How can a small protein grip a surface where hydrophobic side chains lie among acidic and basic ones? Covering the hydrophobic groups is favorable, but any charged group buried along with them loses its water and needs a new partner. That is the problem at this largely helical site on a heme-degrading domain-containing protein from Microbacteriaceae.

The target sequence is: MSTTPDPAARDLLPILQEQNDRIGFVSFDHDDAFALGSALVQRAVAEGLAITVSIVFGEQRVFHAARPGTTADNDDWLARKFRVVSRYNVPSFLVSTKYRARGQDFNDATGLPINLYAAAGGAFPLRVNGSLIGMLGVSGLHESIDHDLAVWALESVRVASA

The starting minibinder, 66 residues long, is: MTKKEKRILKYYKVAYKYLLSELLKSEEMSPEEVKEFYKNYVYAQLKMMGFSDKVIKEIQRLVFGE

All structures and binding outcomes here are computed predictions, and none comes from an experiment. Each step makes changes to the best binder so far, called the parent sequence, and is compared with it.

What does R7K/Y18F/M48F do to the starting design? Predicted binding is weaker. On binder helix 1, K7 lacks the salt bridge that R7 makes with target E155. F18 still lies against target F93 and R100, but loses the tyrosine's hydrogen bonds to R100 and E143. On helix 2, F48 stays against target R43 and W152 without the backbone hydrogen bond to W152. Any of these polar losses could contribute.

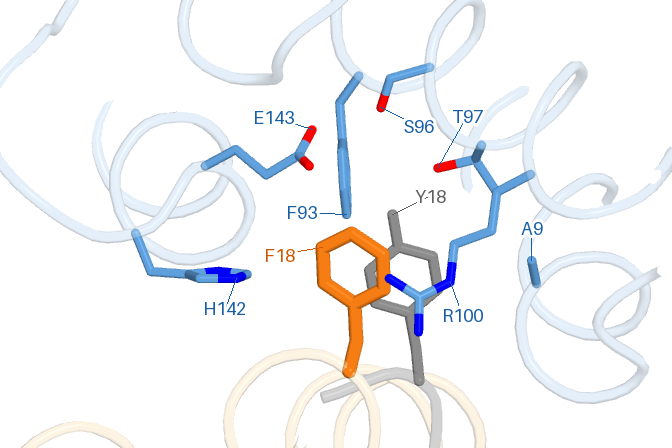
Y18F is shown with the old side chain in gray, the new one in orange, and target residues, including F93, R100 and E143, in blue. Dashes in these pictures mark polar contacts in a single prediction; the description keeps to bonds found in a majority of the models.

How does R7K/Y18F fare with M48 left in place? It also ranks lower than the parent sequence, so M48F is not needed for a decline. K7 now pairs with target E18 instead of E155, and F18 again lacks the hydrogen bonds. The missing hydroxyl is a plausible cause, though R7K may share the cost.

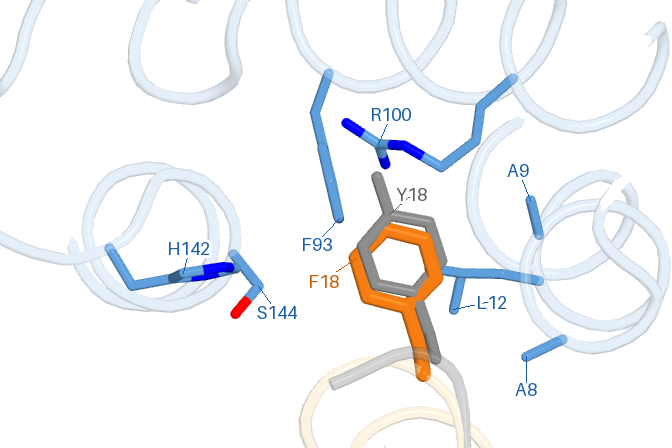
Y18F is shown among target A9, L12, F93 and R100.

What follows from Y12M/F37W? The pair is predicted to impair binding. Binder Y12, on helix 1, rests on target D148 and hydrogen bonds to it, whereas methionine makes no lasting contact. On helix 2, W37 covers target I145 as phenylalanine does. The larger ring apparently cannot offset taking a partner from the aspartate.

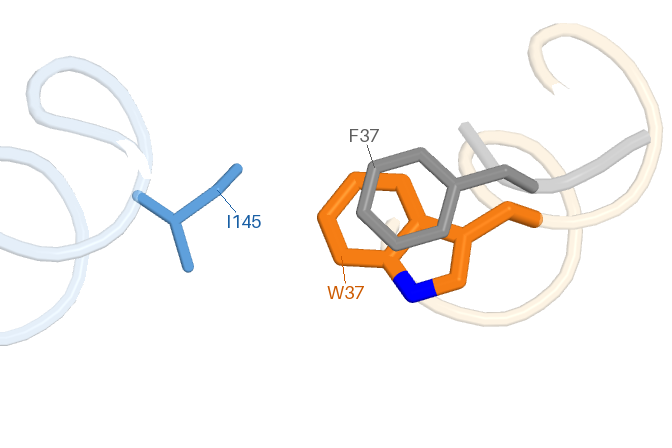
F37W is shown beside target I145.

Where does V14P/Y18F/E22K rank? It falls below the parent sequence. P14 keeps the valine's contacts with target D11, L12 and I15, but proline generally strains a helix. K22 trades a salt bridge with target R100 for one with E143, and F18 gives up its hydrogen bonds. Binder Y12 also leaves target D148, so several explanations remain open.

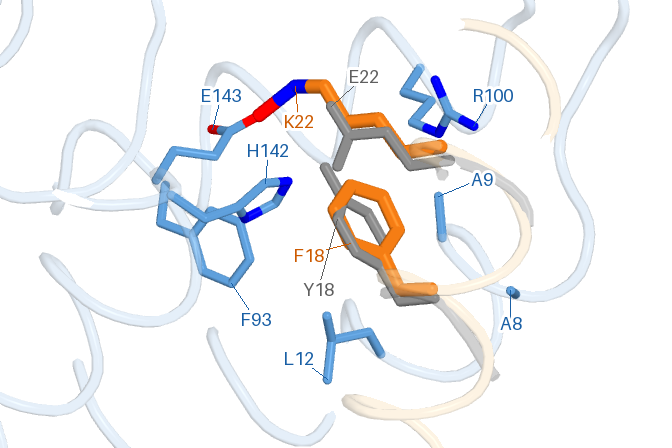
Y18F/E22K is shown with target F93, R100, H142 and E143.

Does V14A/S21K/E22Q shift the prediction? Predicted binding is about the same, and the parent sequence stays. The smaller A14 no longer reaches target I15. K21 replaces hydrogen bonds to target D6 and R100 with a salt bridge to D6. Q22 keeps the hydrogen bond to target H142 while shedding both the attraction to R100 and the repulsion from E143. Gains and losses may cancel.

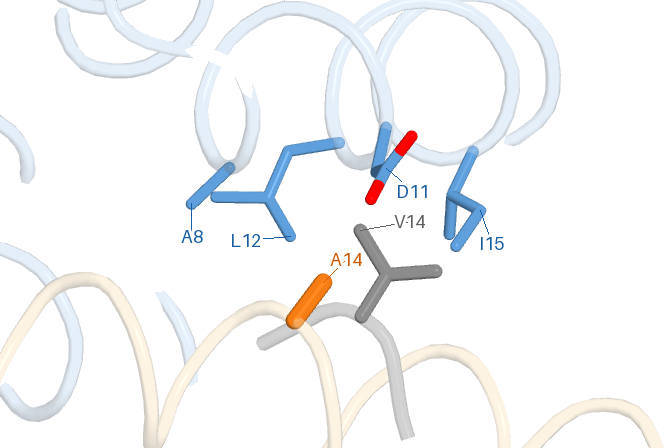
V14A is shown near target D11, L12 and I15.

What happens with Y12N/Y18D? Predicted binding is much weaker, and the binder cannot be placed reliably. In the parent sequence, Y12 engages target D148 while Y18 spans a patch that includes target L12, F93 and R100. Short polar side chains probably cannot replace those rings, and aspartate would bring negative charge toward target E143.

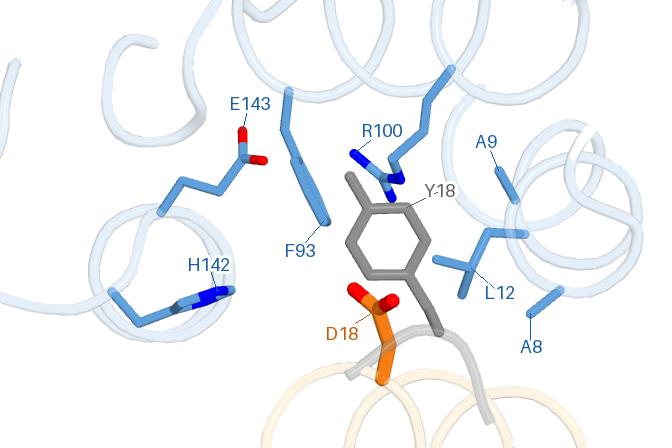
Y18D is shown with target L12, F93, R100 and E143.

How does Y11A/A44V compare? It is a far poorer predicted binder, with no trustworthy arrangement of the complex. Binder Y11 normally covers target L12 and I15 and hydrogen bonds to D148, while A44 only grazes target R43 and E47. Removing the ring seems the likelier cause, although valine may also fit helix 2 poorly.

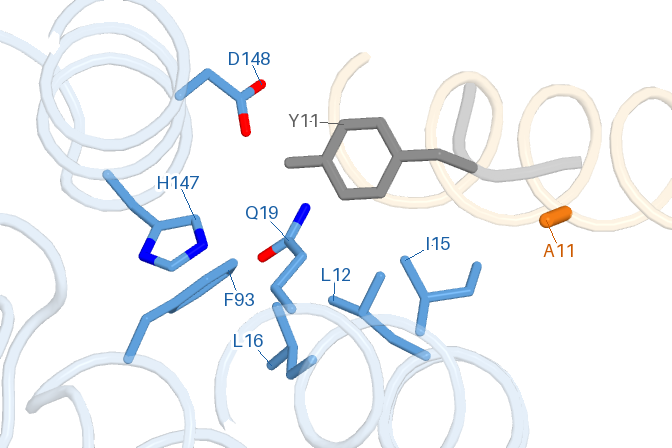
Y11A is shown with target L12, I15 and D148.

What is the effect of K17R/M48Y? Predicted binding is much stronger, and this becomes the parent sequence. On helix 1, K17 hardly reaches target A8, but arginine lies against it and forms a salt bridge with target D11. On helix 2, Y48 preserves the methionine's contacts with target R43 and W152 and extends to E47. Both changes add interactions while keeping the old ones, so either or both may explain the gain.

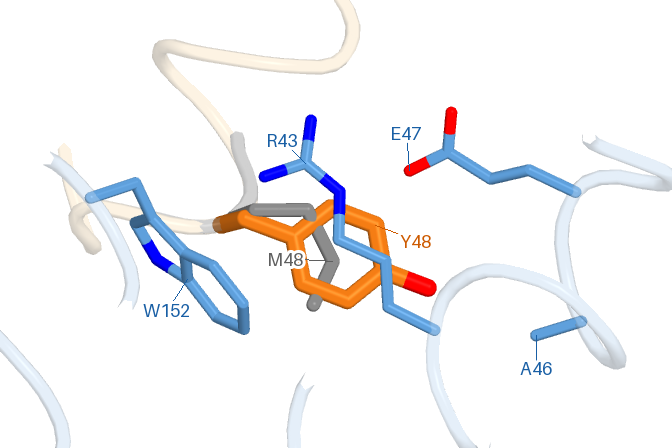
M48Y is shown beside target R43, E47 and W152.

What does Y11V/L19I/Q45I do to this new parent sequence? The variant ranks far lower, and its position on the target is uncertain. The changes remove the ring over target L12, I15 and D148, reshape the side chain on H142, and take away the amide that bonds to R43 and D148. All three replacements are beta-branched, which may also weaken the helices.

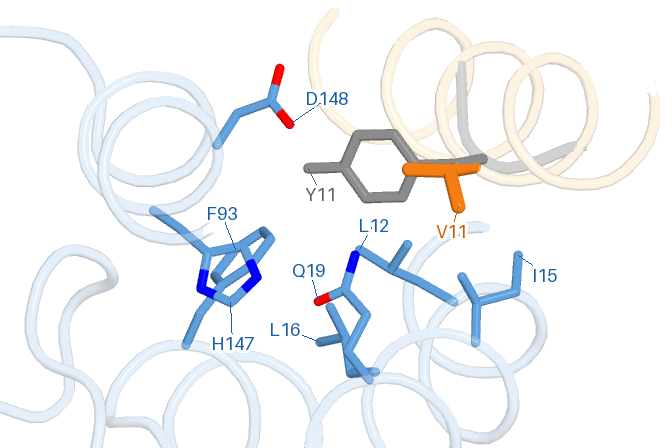
Y11V, overlaid on the earlier design's pose, is shown with target L12, I15 and D148.

Is E22F/M29I expected to help or hurt? It is expected to hurt considerably. F22 lies against target R100 and H142 but cannot form the glutamate's salt bridge with R100. Binder position 29 is in a loop and has no stable target contact in either form. A bulky nonpolar ring may suit this polar patch badly, though an effect on the loop cannot be excluded.

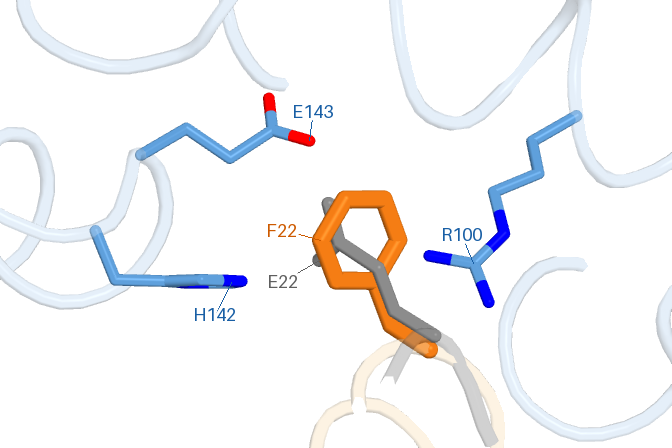
E22F is shown with target R100, H142 and E143.

What comes of Y11F/Y18V/L19S? Predicted binding weakens sharply. F11 retains the tyrosine's packing and adds target H147, while S19 exchanges contact with target H142 for a hydrogen bond to S144. V18 reaches only target A8 and R100, abandoning L12, F93 and E143 among others. That retreat is the most visible loss, although it is not tested alone.

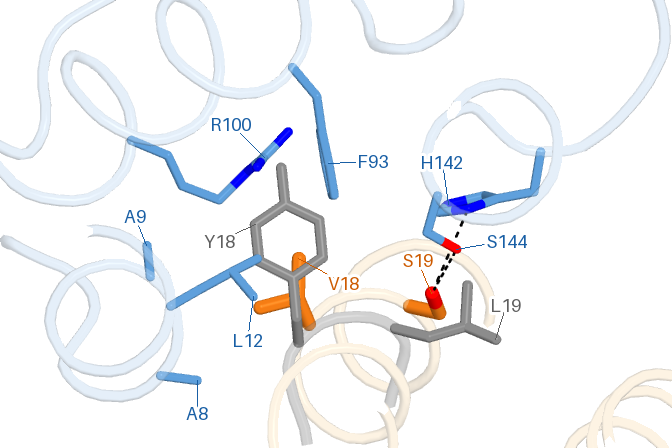
Y18V/L19S is shown with target F93, R100, H142 and S144.

How does Q45F/Y48H turn out? It is predicted to impair binding severely, and leaves no dependable model of the new contacts. Phenylalanine cannot supply the side-chain hydrogen bonds that binder Q45 makes to target R43 and D148. Histidine offers less surface than tyrosine to target R43, E47 and W152. Together they may loosen this end of helix 2 from the target.

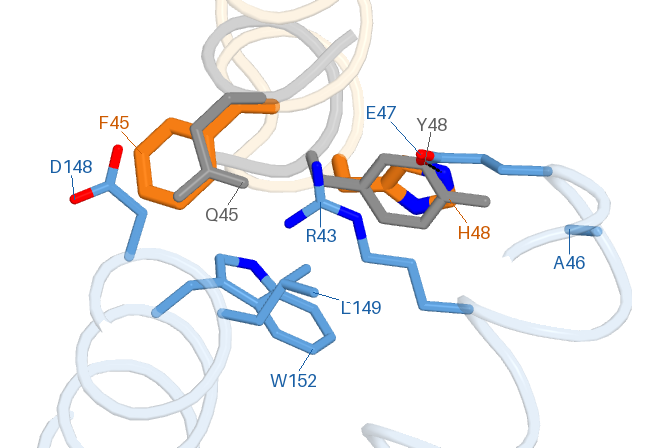
Q45F/Y48H is shown with target R43, E47, D148 and W152.

Where does E22S/Y38F place the design? It ranks higher, and both changes are carried forward. S22 gives up the salt bridge with target R100, but hydrogen bonds to H142 and removes a negative charge beside E143. On helix 2, F38 settles against target I145, which the tyrosine only brushes. Less repulsion, better hydrophobic contact or both may outweigh the lost ion pair.

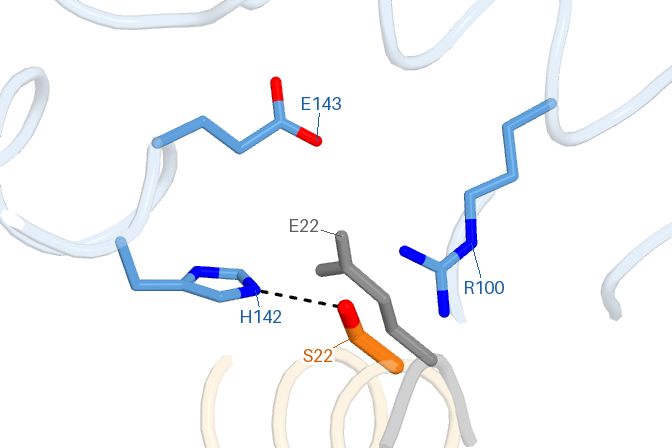
E22S is shown near target R100, H142 and E143.

What about R7K/V14I/K25S, all on helix 1? The result is a much poorer predicted binder. K7 loses the arginine's contact with target R22, and S25 loses a marginal one with target T4. I14 keeps target D11 and L12 but, despite its size, loses I15. Binder K10 also leaves I15, and Y12 stops packing against target D148, suggesting that the helix sits differently.

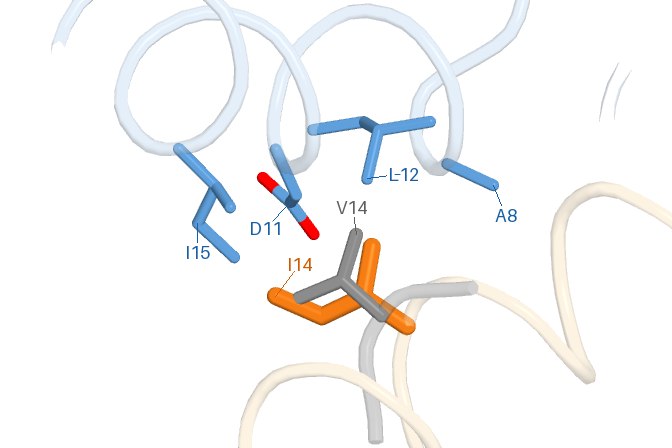
V14I is shown with target D11, L12 and I15.

How does the design respond to L19A/L23N? Its predicted binding is far weaker. In the parent sequence, both of these helix 1 leucines press against target H142. Alanine scarcely reaches it, and asparagine holds no contact. Histidine is polar at its edges but has flat faces, so the leucines probably supply useful nonpolar cover.

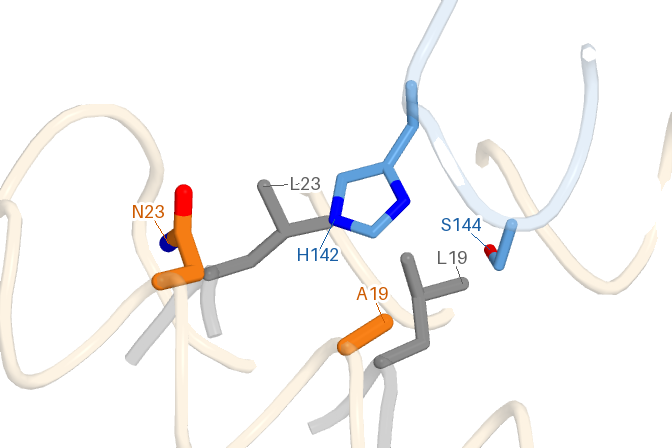
L19A/L23N is shown beside target H142 and S144.

What does K10R/F38V bring? It is expected to hurt a great deal. R10 lies on target I15 as lysine does, but V38 falls short of target I145. Binder R17 also loses target A8 and its salt bridge with D11, and binder Y12 loses its hydrogen bond to D148. The cost may therefore extend well beyond the changed positions.

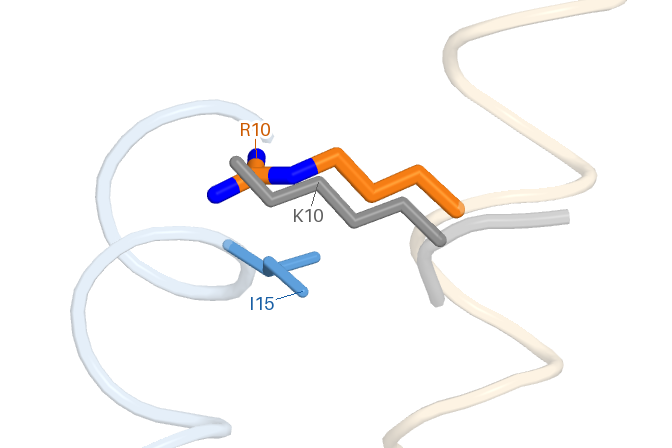
K10R is shown next to target I15.

What is predicted for A15L/K25S/E58K? The combination is predicted to improve binding and becomes the parent sequence. On helix 1, A15 has no regular contact, whereas leucine reaches target L12, F93, S144 and D148. Neither S25 nor K58, on helix 3, engages the target. Filling unused space at position 15 is the simplest explanation, though the other changes could act indirectly.

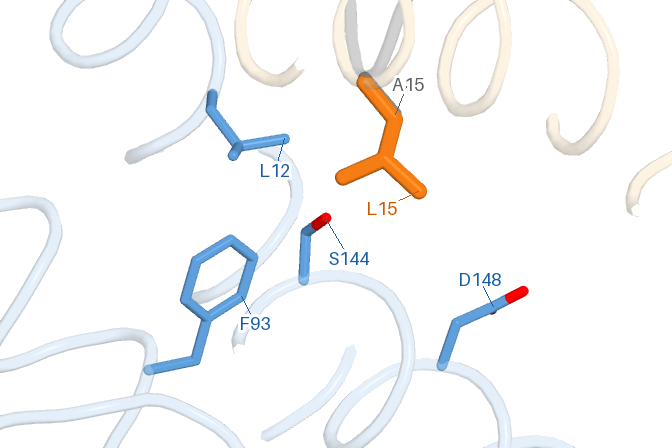
A15L is shown among target L12, F93, S144 and D148.

How does R7L/Y18R/Y48K measure up? It ranks much lower. R18 forms a salt bridge with target E143, but sits near the positive R100 and loses much of the ring's packing, including F93. K48 likewise puts positive charge beside target R43 and loses E47. L7 makes no persistent contact. Repulsion and lost aromatic surface probably outweigh the new ion pair.

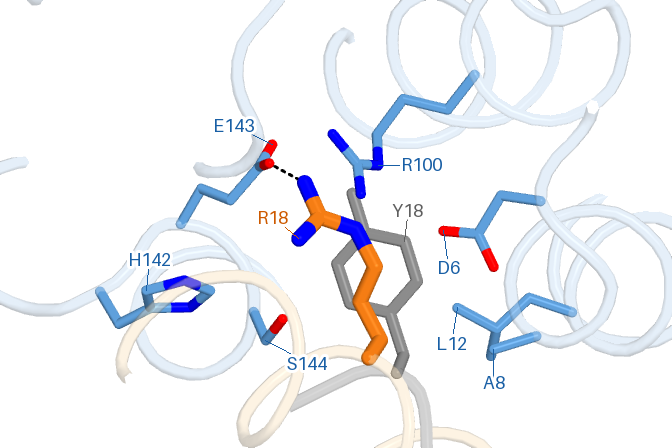
Y18R is shown with target L12, R100 and E143.

What happens with V14I/V34A? Predicted binding is weaker. Binder position 34, on helix 2, has no settled contact before or after. I14 again loses target I15, as does binder K10, and binder L23 leaves target H142. Seeing the same losses at I15 with different accompanying changes suggests that isoleucine fits less well than valine.

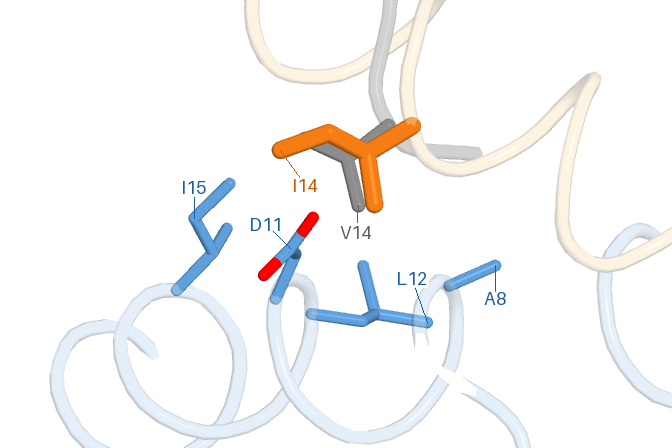
V14I is shown beside target A8, D11, L12 and I15.

The best design overall carries A15L/K17R/E22S/K25S/Y38F/M48Y/E58K. It ranks far higher than the start, and its interface is predicted with confidence.

Its sequence is: MTKKEKRILKYYKVLYRYLLSSLLSSEEMSPEEVKEFFKNYVYAQLKYMGFSDKVIKKIQRLVFGE

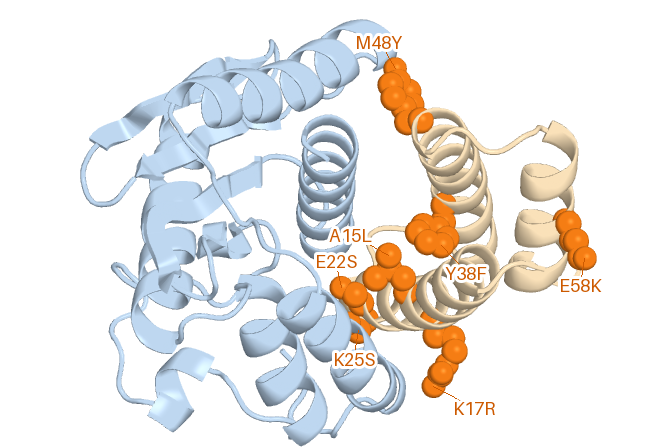
The final complex is shown with the target in pale blue, the binder in pale orange, and side chains that differ from the start as orange spheres.

What does this target want from a binder? Along helix 1, the predictions favor side chains that combine packing with hydrogen bonding: binder Y11 and Y12 at target D148, and Y18 reaching across target L12, F93 and R100 to E143. Around them they favor well-fitted aliphatic residues, with compact V14 at target I15, L15 against target L12 and F93, and L19 and L23 on target H142. Binder R17 supplies a positive partner for target D11, and small, neutral S22 bonds to H142.

On helix 2, they favor aromatic F37, F38 and Y41 around target I145, the Q45 amide between target R43 and D148, and Y48 across target R43, E47 and W152.

The predictions argue against replacing the interface tyrosines with short side chains, trimming the cover on target H142 or I145, and placing positive charge beside target R43 or R100 at the expense of a ring. Variants with proline or isoleucine at binder position 14, or a nonpolar residue at 22 or 45, also rank lower. Because the changes come in groups, each preference at a single position remains an inference.